The target is a DUF4376 domain-containing protein from Nitrosomonas sp.

Target sequence: MKIIKRQSDNVVIFAGNDLVLDGDGCRGAGWQFRNIDPNDLTLETVDSIPGQFVGGGWSYIDGVWTGNAIADQVILPAKRAEKIAQFTALATAANFAAIEYLGHTWRADSASQGLLAQVLAIGSVPENMYWRDSSDTPHAMTYADLQGLGAAILARGLAADNNLMTKTAAVNEATTAEGIDAIAW

Starting minibinder: MSDKRDFELVLTTEDGTEVVYSAAVSVDDIDEETGKAVITFENEEHGSVTLTLSEPTLVALLRR

A model of the two together, with the target as the first chain:
């Protein structure tokens, strides 16, 4: 792997295996820039380059790569996307986790919410209606009790969605990798 | 009064033909918000090629 960098500040502008620097310009595989002054440029061989390499975003000295603000611009979108995906997973987990209601723990996964919605859509339940908790123990439940369970699930899901919107906005407003990392759920 | 300068970008086709594209470029082409310039190099016969160059890269290429 080769690099062309500025001698004055060691900022790397090109990286590639086939780089050539001469008195007329710099070139690589299938391309060339002409009409440049190579006096501040130098060609070096390196073992590797940063995975997020962008010309002008990194300096290189004796095996050490250092990123600058330009490199950060390339890195930040990926960090934002990763953090937002983590928060989205947490909101989803909160929406489908088991829920405490009326002194018992109830399943609230997608299938359980679907069944509850079907029952509530009927508009009434038989006398002696029951609902099984997360351990499959039946408990007597009225229609109003089941409405309350549905309302509790909805309220929790809305709170998680609101937190997701708030945290997503904070992630998108952050201007540093450290700032993104500091945002908690 | 931009100090525009002609850049030449040479691309080699699969059959080994070199095509010279040109652009008139200055440091004023750098977008202040991104620190980058979007440069379109043109050839009358072969069309155009667009590159995004960072400020340090553009400055290095524009010198002298």
């Amino acid at each position: 792997m080769k690099i062309i960098k500025r001698q004055s500040d060691n900022v790397v502008i090109f990286a590639g295996n086939d780089l050539v620097l001469d008195g007329d310009g710099c070139r690589g595989a299938g391309w060339q820039f002409r009409n440049i002054d190579p006096n501040d440029l130098t060609l070096e061989t390196v073992d590797s380059i940063p995975g997020q390499f962008v010309g002008g975003g990194w300096s290189y000295i004796d095996g050490v790569w250092t990123g600058n603000a330009i490199a950060d611009q390339v890195i930040l979108p990926a960090k934002r996307a990763e953090k937002i995906a983590q928060f989205t997973a947490l909101a989803t987990a909160a929406n489908f986790a088991a829920i405490e209601y009326l002194g018992h723990t109830w399943r609230a996964d997608s299938a359980s919410q679907g069944l509850l919605a079907q029952v509530l859509a009927i508009g009434s339940v038989p006398e002696n209606m029951y609902w099984r908790d997360s351990s499959d123990t039946p408990h007597a439940m009225t229609y109003a009790d089941l409405q309350g369970l549905g309302a509790a699930i909805l309220a929790r899901g809305l709170a998680a969605d609101n937190n997701l919107m708030t945290k997503t906005a904070a992630v998108n407003e952050a201007t540093t990798a450290e700032g993104i990392d500091a945002i908690a759920w | 009064m931009s100090d525009k300068r002609d850049f030449e970008l040479v691309l080699t086709t699969e059959d080994g033909t070199e095509v010279v594209y040109s652009a008139a470029v200055s440091v004023d082409d750098i977008d202040e918000e991104t620190g980058k310039a979007v440069i379109t190099f043109e050839n009358e016969e072969h069309g155009s090629v667009t590159l995004t160059l960072s400020e340090p890269t553009l400055v290095a290429l524009l010198r002298r």

All structures and binding effects described here are computed predictions, not measurements.

A60V+R63L is predicted to bind more weakly than the starting design, which remains the parent. In the binder's helix, Val60 keeps alanine's contacts with target Arg6 and Ile13 and adds Leu41. In the following loop, Leu63 gives up arginine's salt bridge to target Asp40. Backbone hydrogen bonds to target Gln73 and Arg6 also disappear, and neither change can be blamed alone.

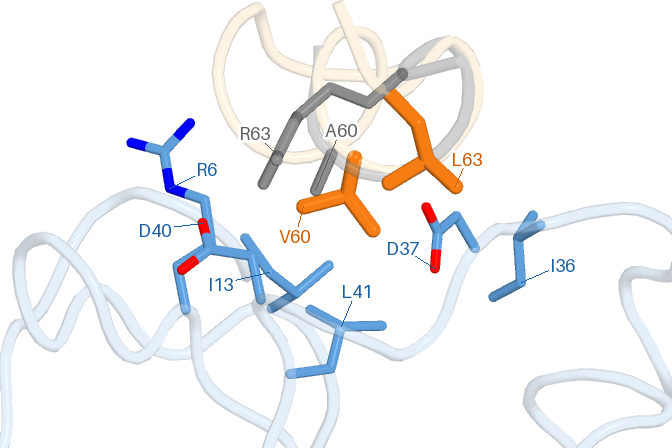
A60V+R63L near target Arg6, Ile13, Asp40 and Leu41, with old side chains gray, new ones orange and target residues blue. Dashes in these pictures mark polar contacts in a single prediction; the description keeps to bonds found in a majority of the models.

L9I+L61Y+R64W is strongly disfavored by the calculation and has no reliable pose. In the parent, strand residue Leu9 touches target Phe33, helix residue Leu61 sits against target Phe14, Phe33 and Ile36, and Arg64 pairs with target Asp37. Larger rings may crowd this surface.

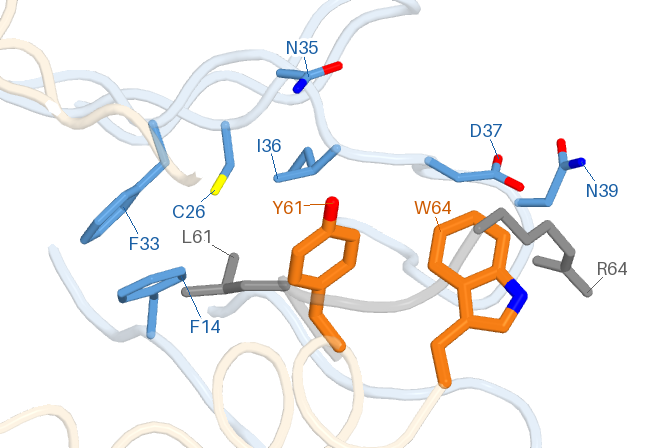
L61Y and R64W overlaid on the parent's pose, near target Phe14, Phe33, Ile36 and Asp37.

S22T+K36F+R63A is predicted to bind better and becomes the parent. On the binder's third strand, Lys36 only grazed target Gln73, whereas Phe36 packs against target Val54, Ile70 and Val74. This hydrophobic contact is the likeliest source of the gain, since Thr22 makes no stable target contact and Ala63 loses the salt bridge to target Asp40.

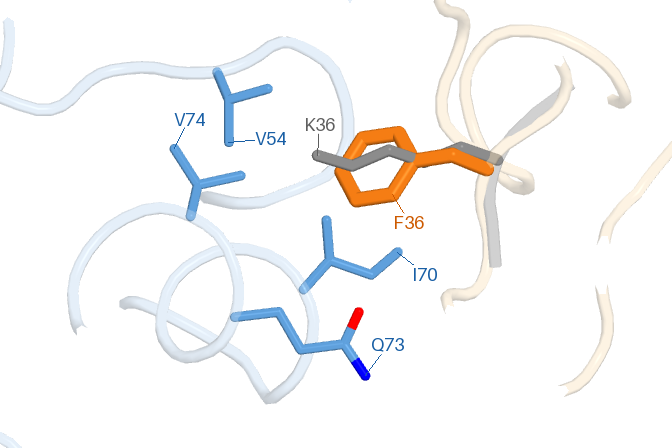
K36F beside target Val54, Ile70, Gln73 and Val74.

E8R+F36Y+L61K is predicted to bind far worse and is dropped. With no dependable pose, the cause is uncertain. Lys61 would bring a charge into a hydrophobic patch, Arg8 would sit beside the like-charged target Arg34, and Tyr36 would add a hydroxyl near nonpolar side chains.

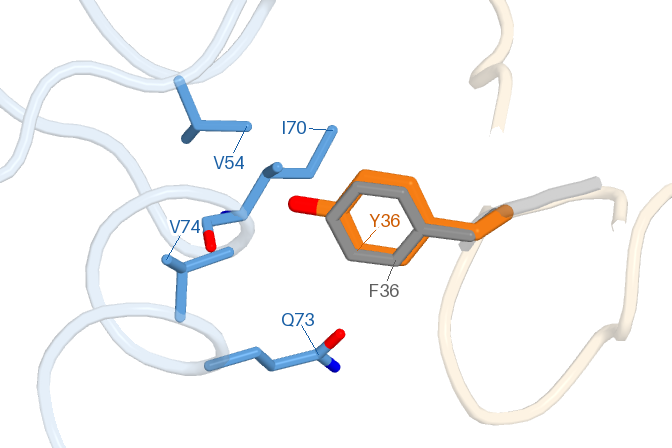
F36Y overlaid on the parent's pose, near target Val54, Ile70 and Val74.

The calculation favors V20L+A60V, and both changes carry forward. Val60 again extends the helix's packing to target Leu41, while Leu20, on the second strand, only brushes target Arg34, as valine did. Fuller packing may explain the gain, which suggests that Val60 alone was not the problem in the first candidate.

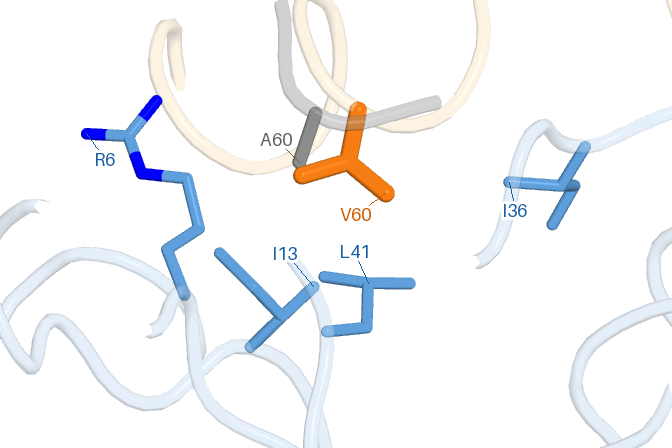
A60V among target Arg6, Ile13, Ile36 and Leu41.

F41L+P56V is predicted to be harmless but no real help, so the parent stays. Binder position 41, on the third strand, loses target Phe33, and helix position 56 keeps target Gly56 but loses Ile70. New contacts elsewhere, including binder Phe7 against target Phe33, may compensate.

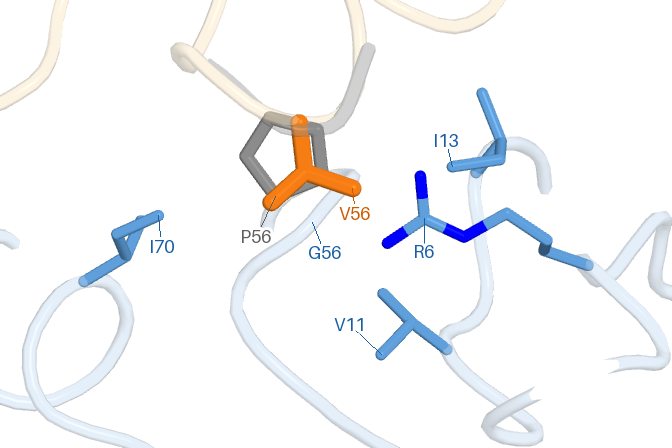
P56V near target Val11, Gly56 and Ile70.

With E8V+T12L+F41Y, predicted binding is much weaker, and the candidate cannot be placed with confidence. The parent's Glu8 and Thr12 pair backbone to backbone with target Arg34 and Gly30. Valine cannot reproduce Glu8's additional salt bridge to Arg34, a plausible cost, though the other changes may contribute.

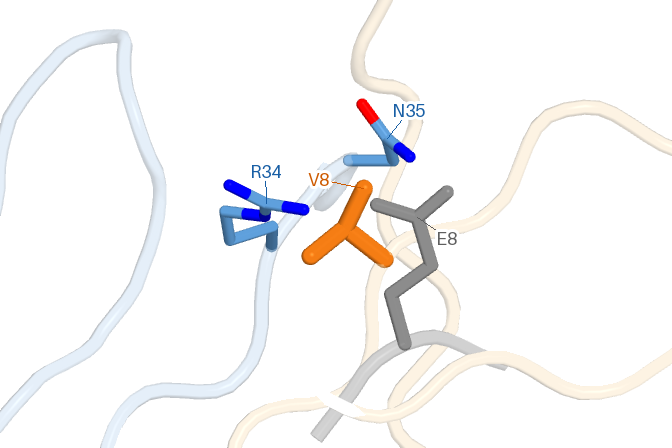
E8V overlaid on the parent's pose, beside target Arg34 and Asn35.

L9I+V10I+F36V is predicted to be very harmful. Both isoleucines preserve their positions' first-strand contacts, but Val36 no longer reaches target Val54 and Ile70, and binder Phe41 and Leu51 come away from target Phe33. Position 36 may need size as well as hydrophobicity.

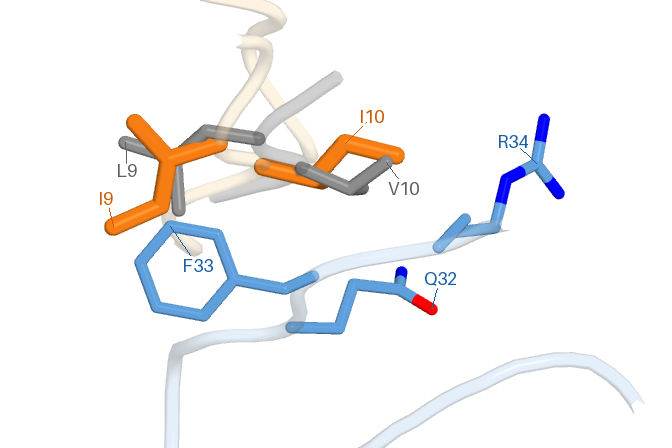
L9I and V10I along target Gln32, Phe33 and Arg34.

The calculation strongly disfavors L11G+G35E. Gly11 loses leucine's packing against target Trp31 and may also loosen the first strand. In the binder's loop, Glu35 stays as marginal to target Ile70 as glycine was, so the missing leucine is the likelier cause.

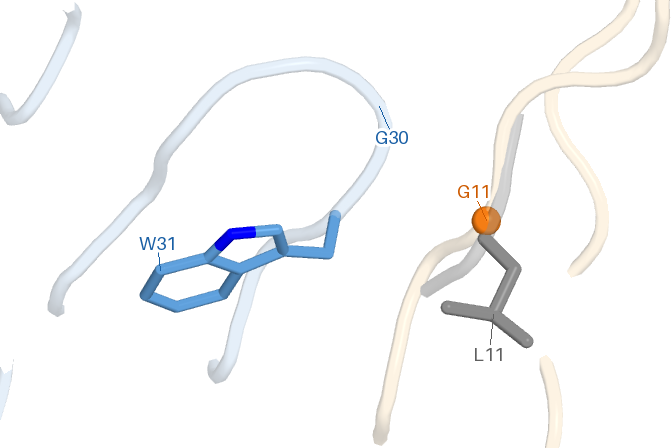
L11G beside target Gly30 and Trp31.

E8V+L11T+S54D is predicted to bind far more weakly, and no trustworthy pose emerges. The changes remove the charge that pairs with target Arg34 and shrink the side chain facing target Trp31. On the fourth strand, Asp54 may also fit poorly where serine hydrogen-bonds to the backbone of target Gly55 and touches Ile70.

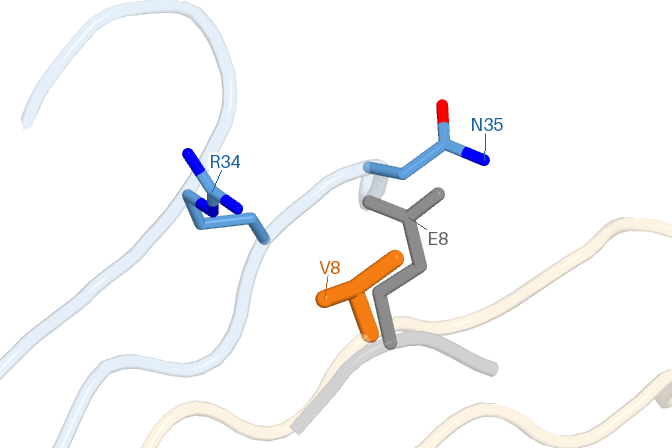
E8V beside target Arg34 and Asn35.

F36K+A63R, which restores two starting residues, is heavily disfavored by the calculation. Arg63 recovers its salt bridge to target Asp40, but Lys36 loses the ring's packing against target Val54 and Ile70. The hydrophobic contact appears to be worth much more than this charge pair.

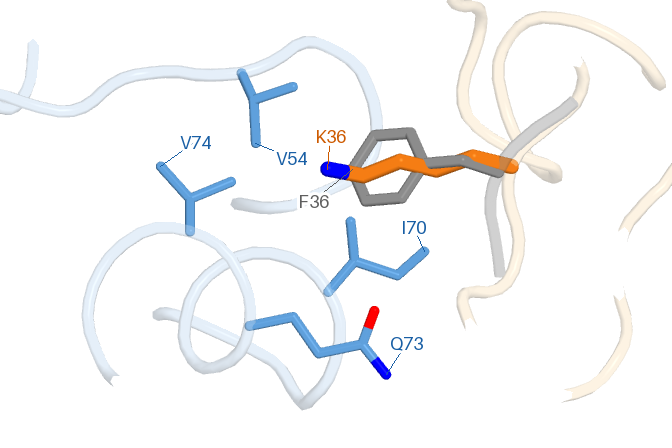
F36K near target Val54, Ile70, Gln73 and Val74.

G35R+P56L is predicted to bind more tightly and takes over as parent. Arg35 rests against target Ile70, which glycine hardly reached, and Leu56 adds target Val11 to proline's contacts with Gly56 and Ile70. Binder Glu33 and Thr57 gain hydrogen bonds to target Gln73 and Gly56, respectively. Either change could help by filling space around target Ile70.

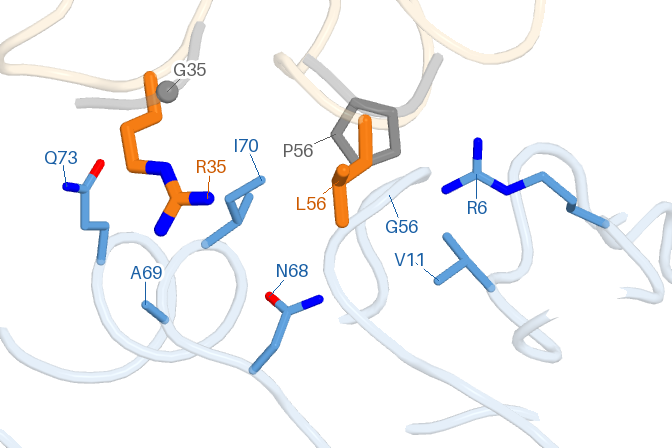
G35R+P56L near target Val11, Gly56, Ile70 and Gln73.

For D6S+R35G+F36K, the prediction is much worse binding. None of the new residues holds a target contact. Binder Asp6 was already peripheral, so the cost probably comes from losing Arg35 against target Ile70 and Phe36 against target Val54 and Ile70.

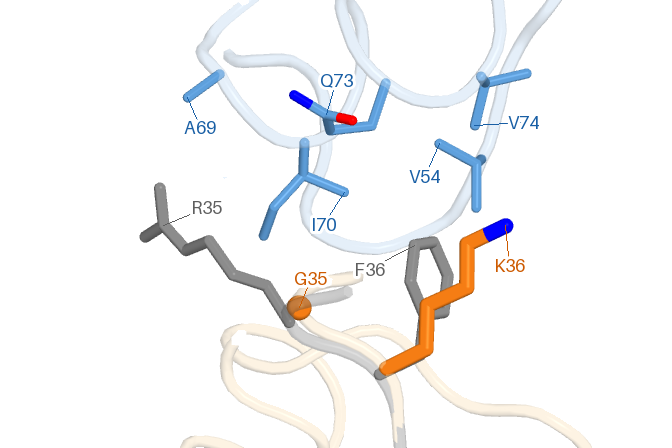
R35G and F36K near target Val54, Ile70 and Val74.

Y21F+A24L leaves predicted binding about the same and is not kept. Neither second-strand position engages the target before or after, consistent with the neutral result.

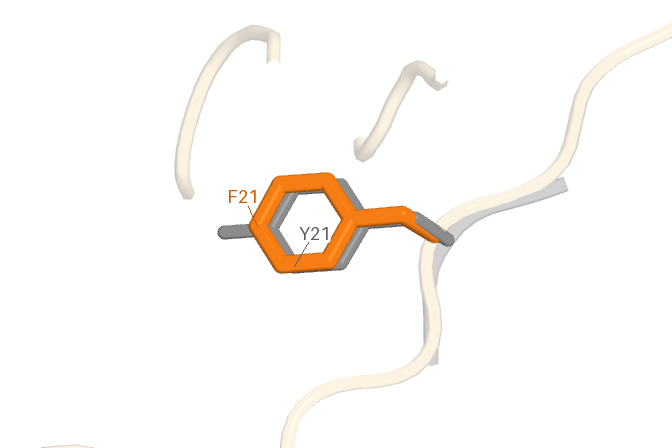
Y21F, with no target residue close enough to draw.

R5Q+D15E+V59E is predicted to be helpful and becomes the parent. In the helix, Glu59 forms a salt bridge with target Arg6, which valine only skimmed. Gln5 and Glu15, like their predecessors, have no lasting target contact. The new charge pair is the simplest explanation, although packing also shifts around target Ile13, Phe33 and Arg34.

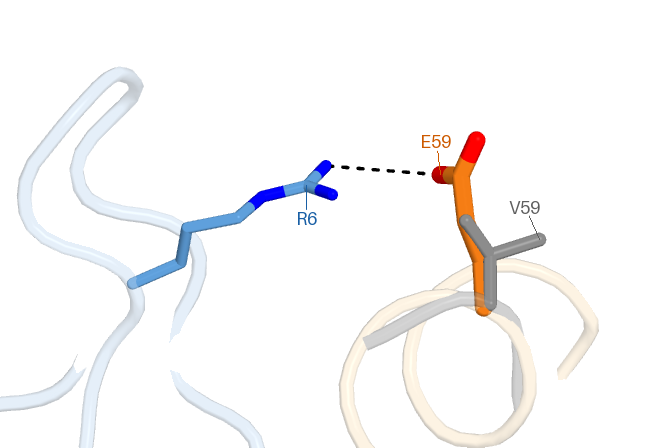
V59E beside target Arg6.

M1S+L56P+T57V is disfavored by the calculation. Pro56 loses target Val11, and Val57 gains nonpolar contacts but forfeits threonine's hydrogen bonds to the backbone of target Gly55 and Gly56. Either loss could matter, while binder position 1 stays out of the interface.

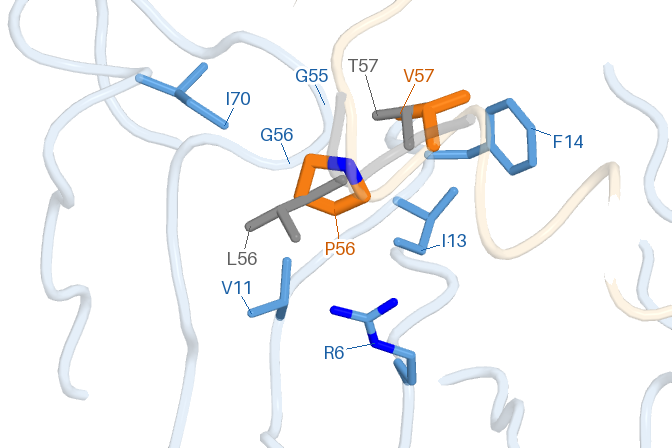
L56P and T57V near target Val11, Ile13, Gly55 and Gly56.

L9A+T34D+L61I is predicted to bind much worse. Ile61 keeps target Phe14 and Phe33 but loses Ile13 and Ile36, suggesting that leucine's shape fits better. Ala9 still touches target Phe33 with a smaller side chain, and loop residue Asp34 now packs against target Gln73. Neither can be ruled out as a cause.

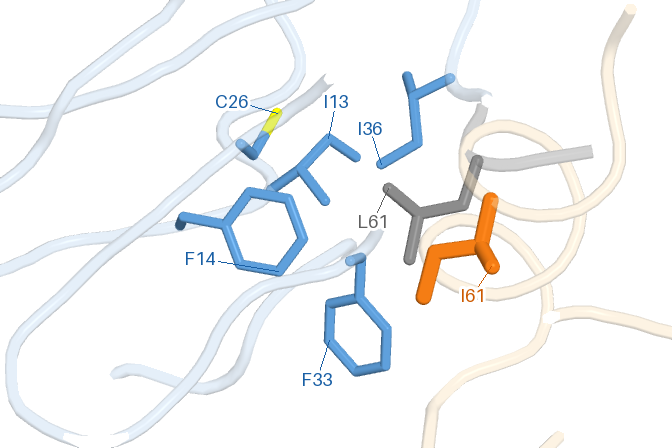
L61I among target Ile13, Phe14, Phe33 and Ile36.

V10L+T34D+L56A is predicted to be very harmful and yields no reliable pose. Alanine would probably lose much of Leu56's packing against target Val11, Gly56 and Ile70. Leu10 might disturb the strand pairing with target Gln32, and Asp34 is shared with the previous candidate, so the cause remains open.

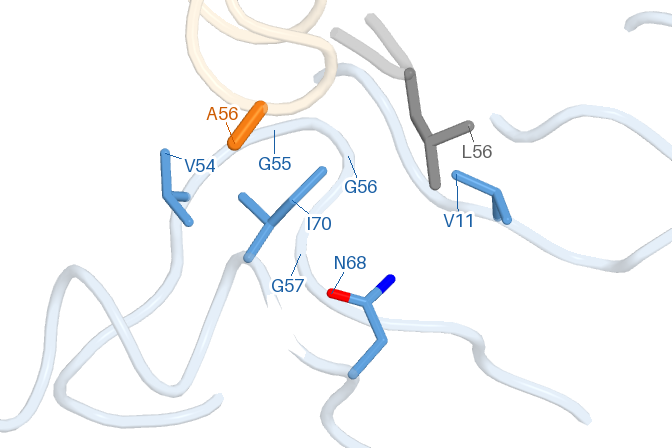
L56A overlaid on the parent's pose, near target Val11, Gly56 and Ile70.

The best design overall carries R5Q+D15E+V20L+S22T+G35R+K36F+P56L+V59E+A60V+R63A. It is predicted to bind far better than the starting design, and its interface is modelled with confidence.

Final sequence: MSDKQDFELVLTTEEGTEVLYTAAVSVDDIDEETRFAVITFENEEHGSVTLTLSELTLEVLLAR

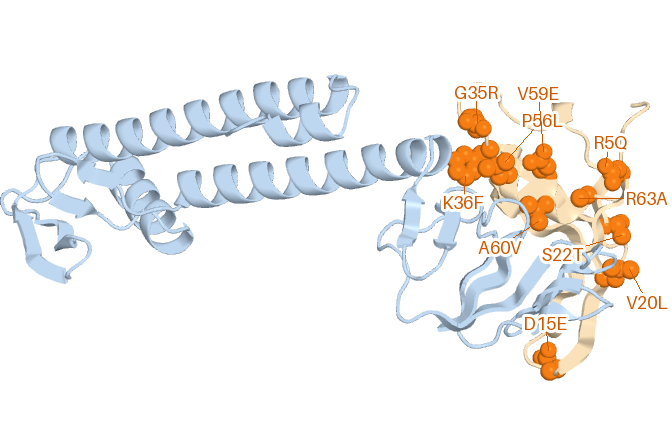
The final complex, with the target pale blue, the binder pale orange and side chains that differ from the start as orange spheres.

The predictions favor a binder whose first strand pairs through the backbone of positions 8, 10 and 12 with target Arg34, Gln32 and Gly30. Along that strand, Glu8 complements target Arg34, Phe7 and Leu9 cover target Phe33, and Leu11 covers target Trp31. A large hydrophobic side chain, here Phe36, suits the patch of target Val54, Ile70 and Val74, with binder Arg35 alongside. In the helix, the favored set is Leu56, Val60 and Leu61 for the nonpolar surface around target Val11, Ile13 and Phe14, plus Glu59 opposite target Arg6. The binder's small polar Ser54 and Thr57 supply hydrogen bonds to the target's loop at Gly55 and Gly56.

The predictions argue against lysine or valine at binder position 36, shrinking Leu11, and replacing Glu8, Leu9 or Leu61, whereas the salt bridge from position 63 appears dispensable. Because every candidate combines changes, these preferences for single positions remain inferences.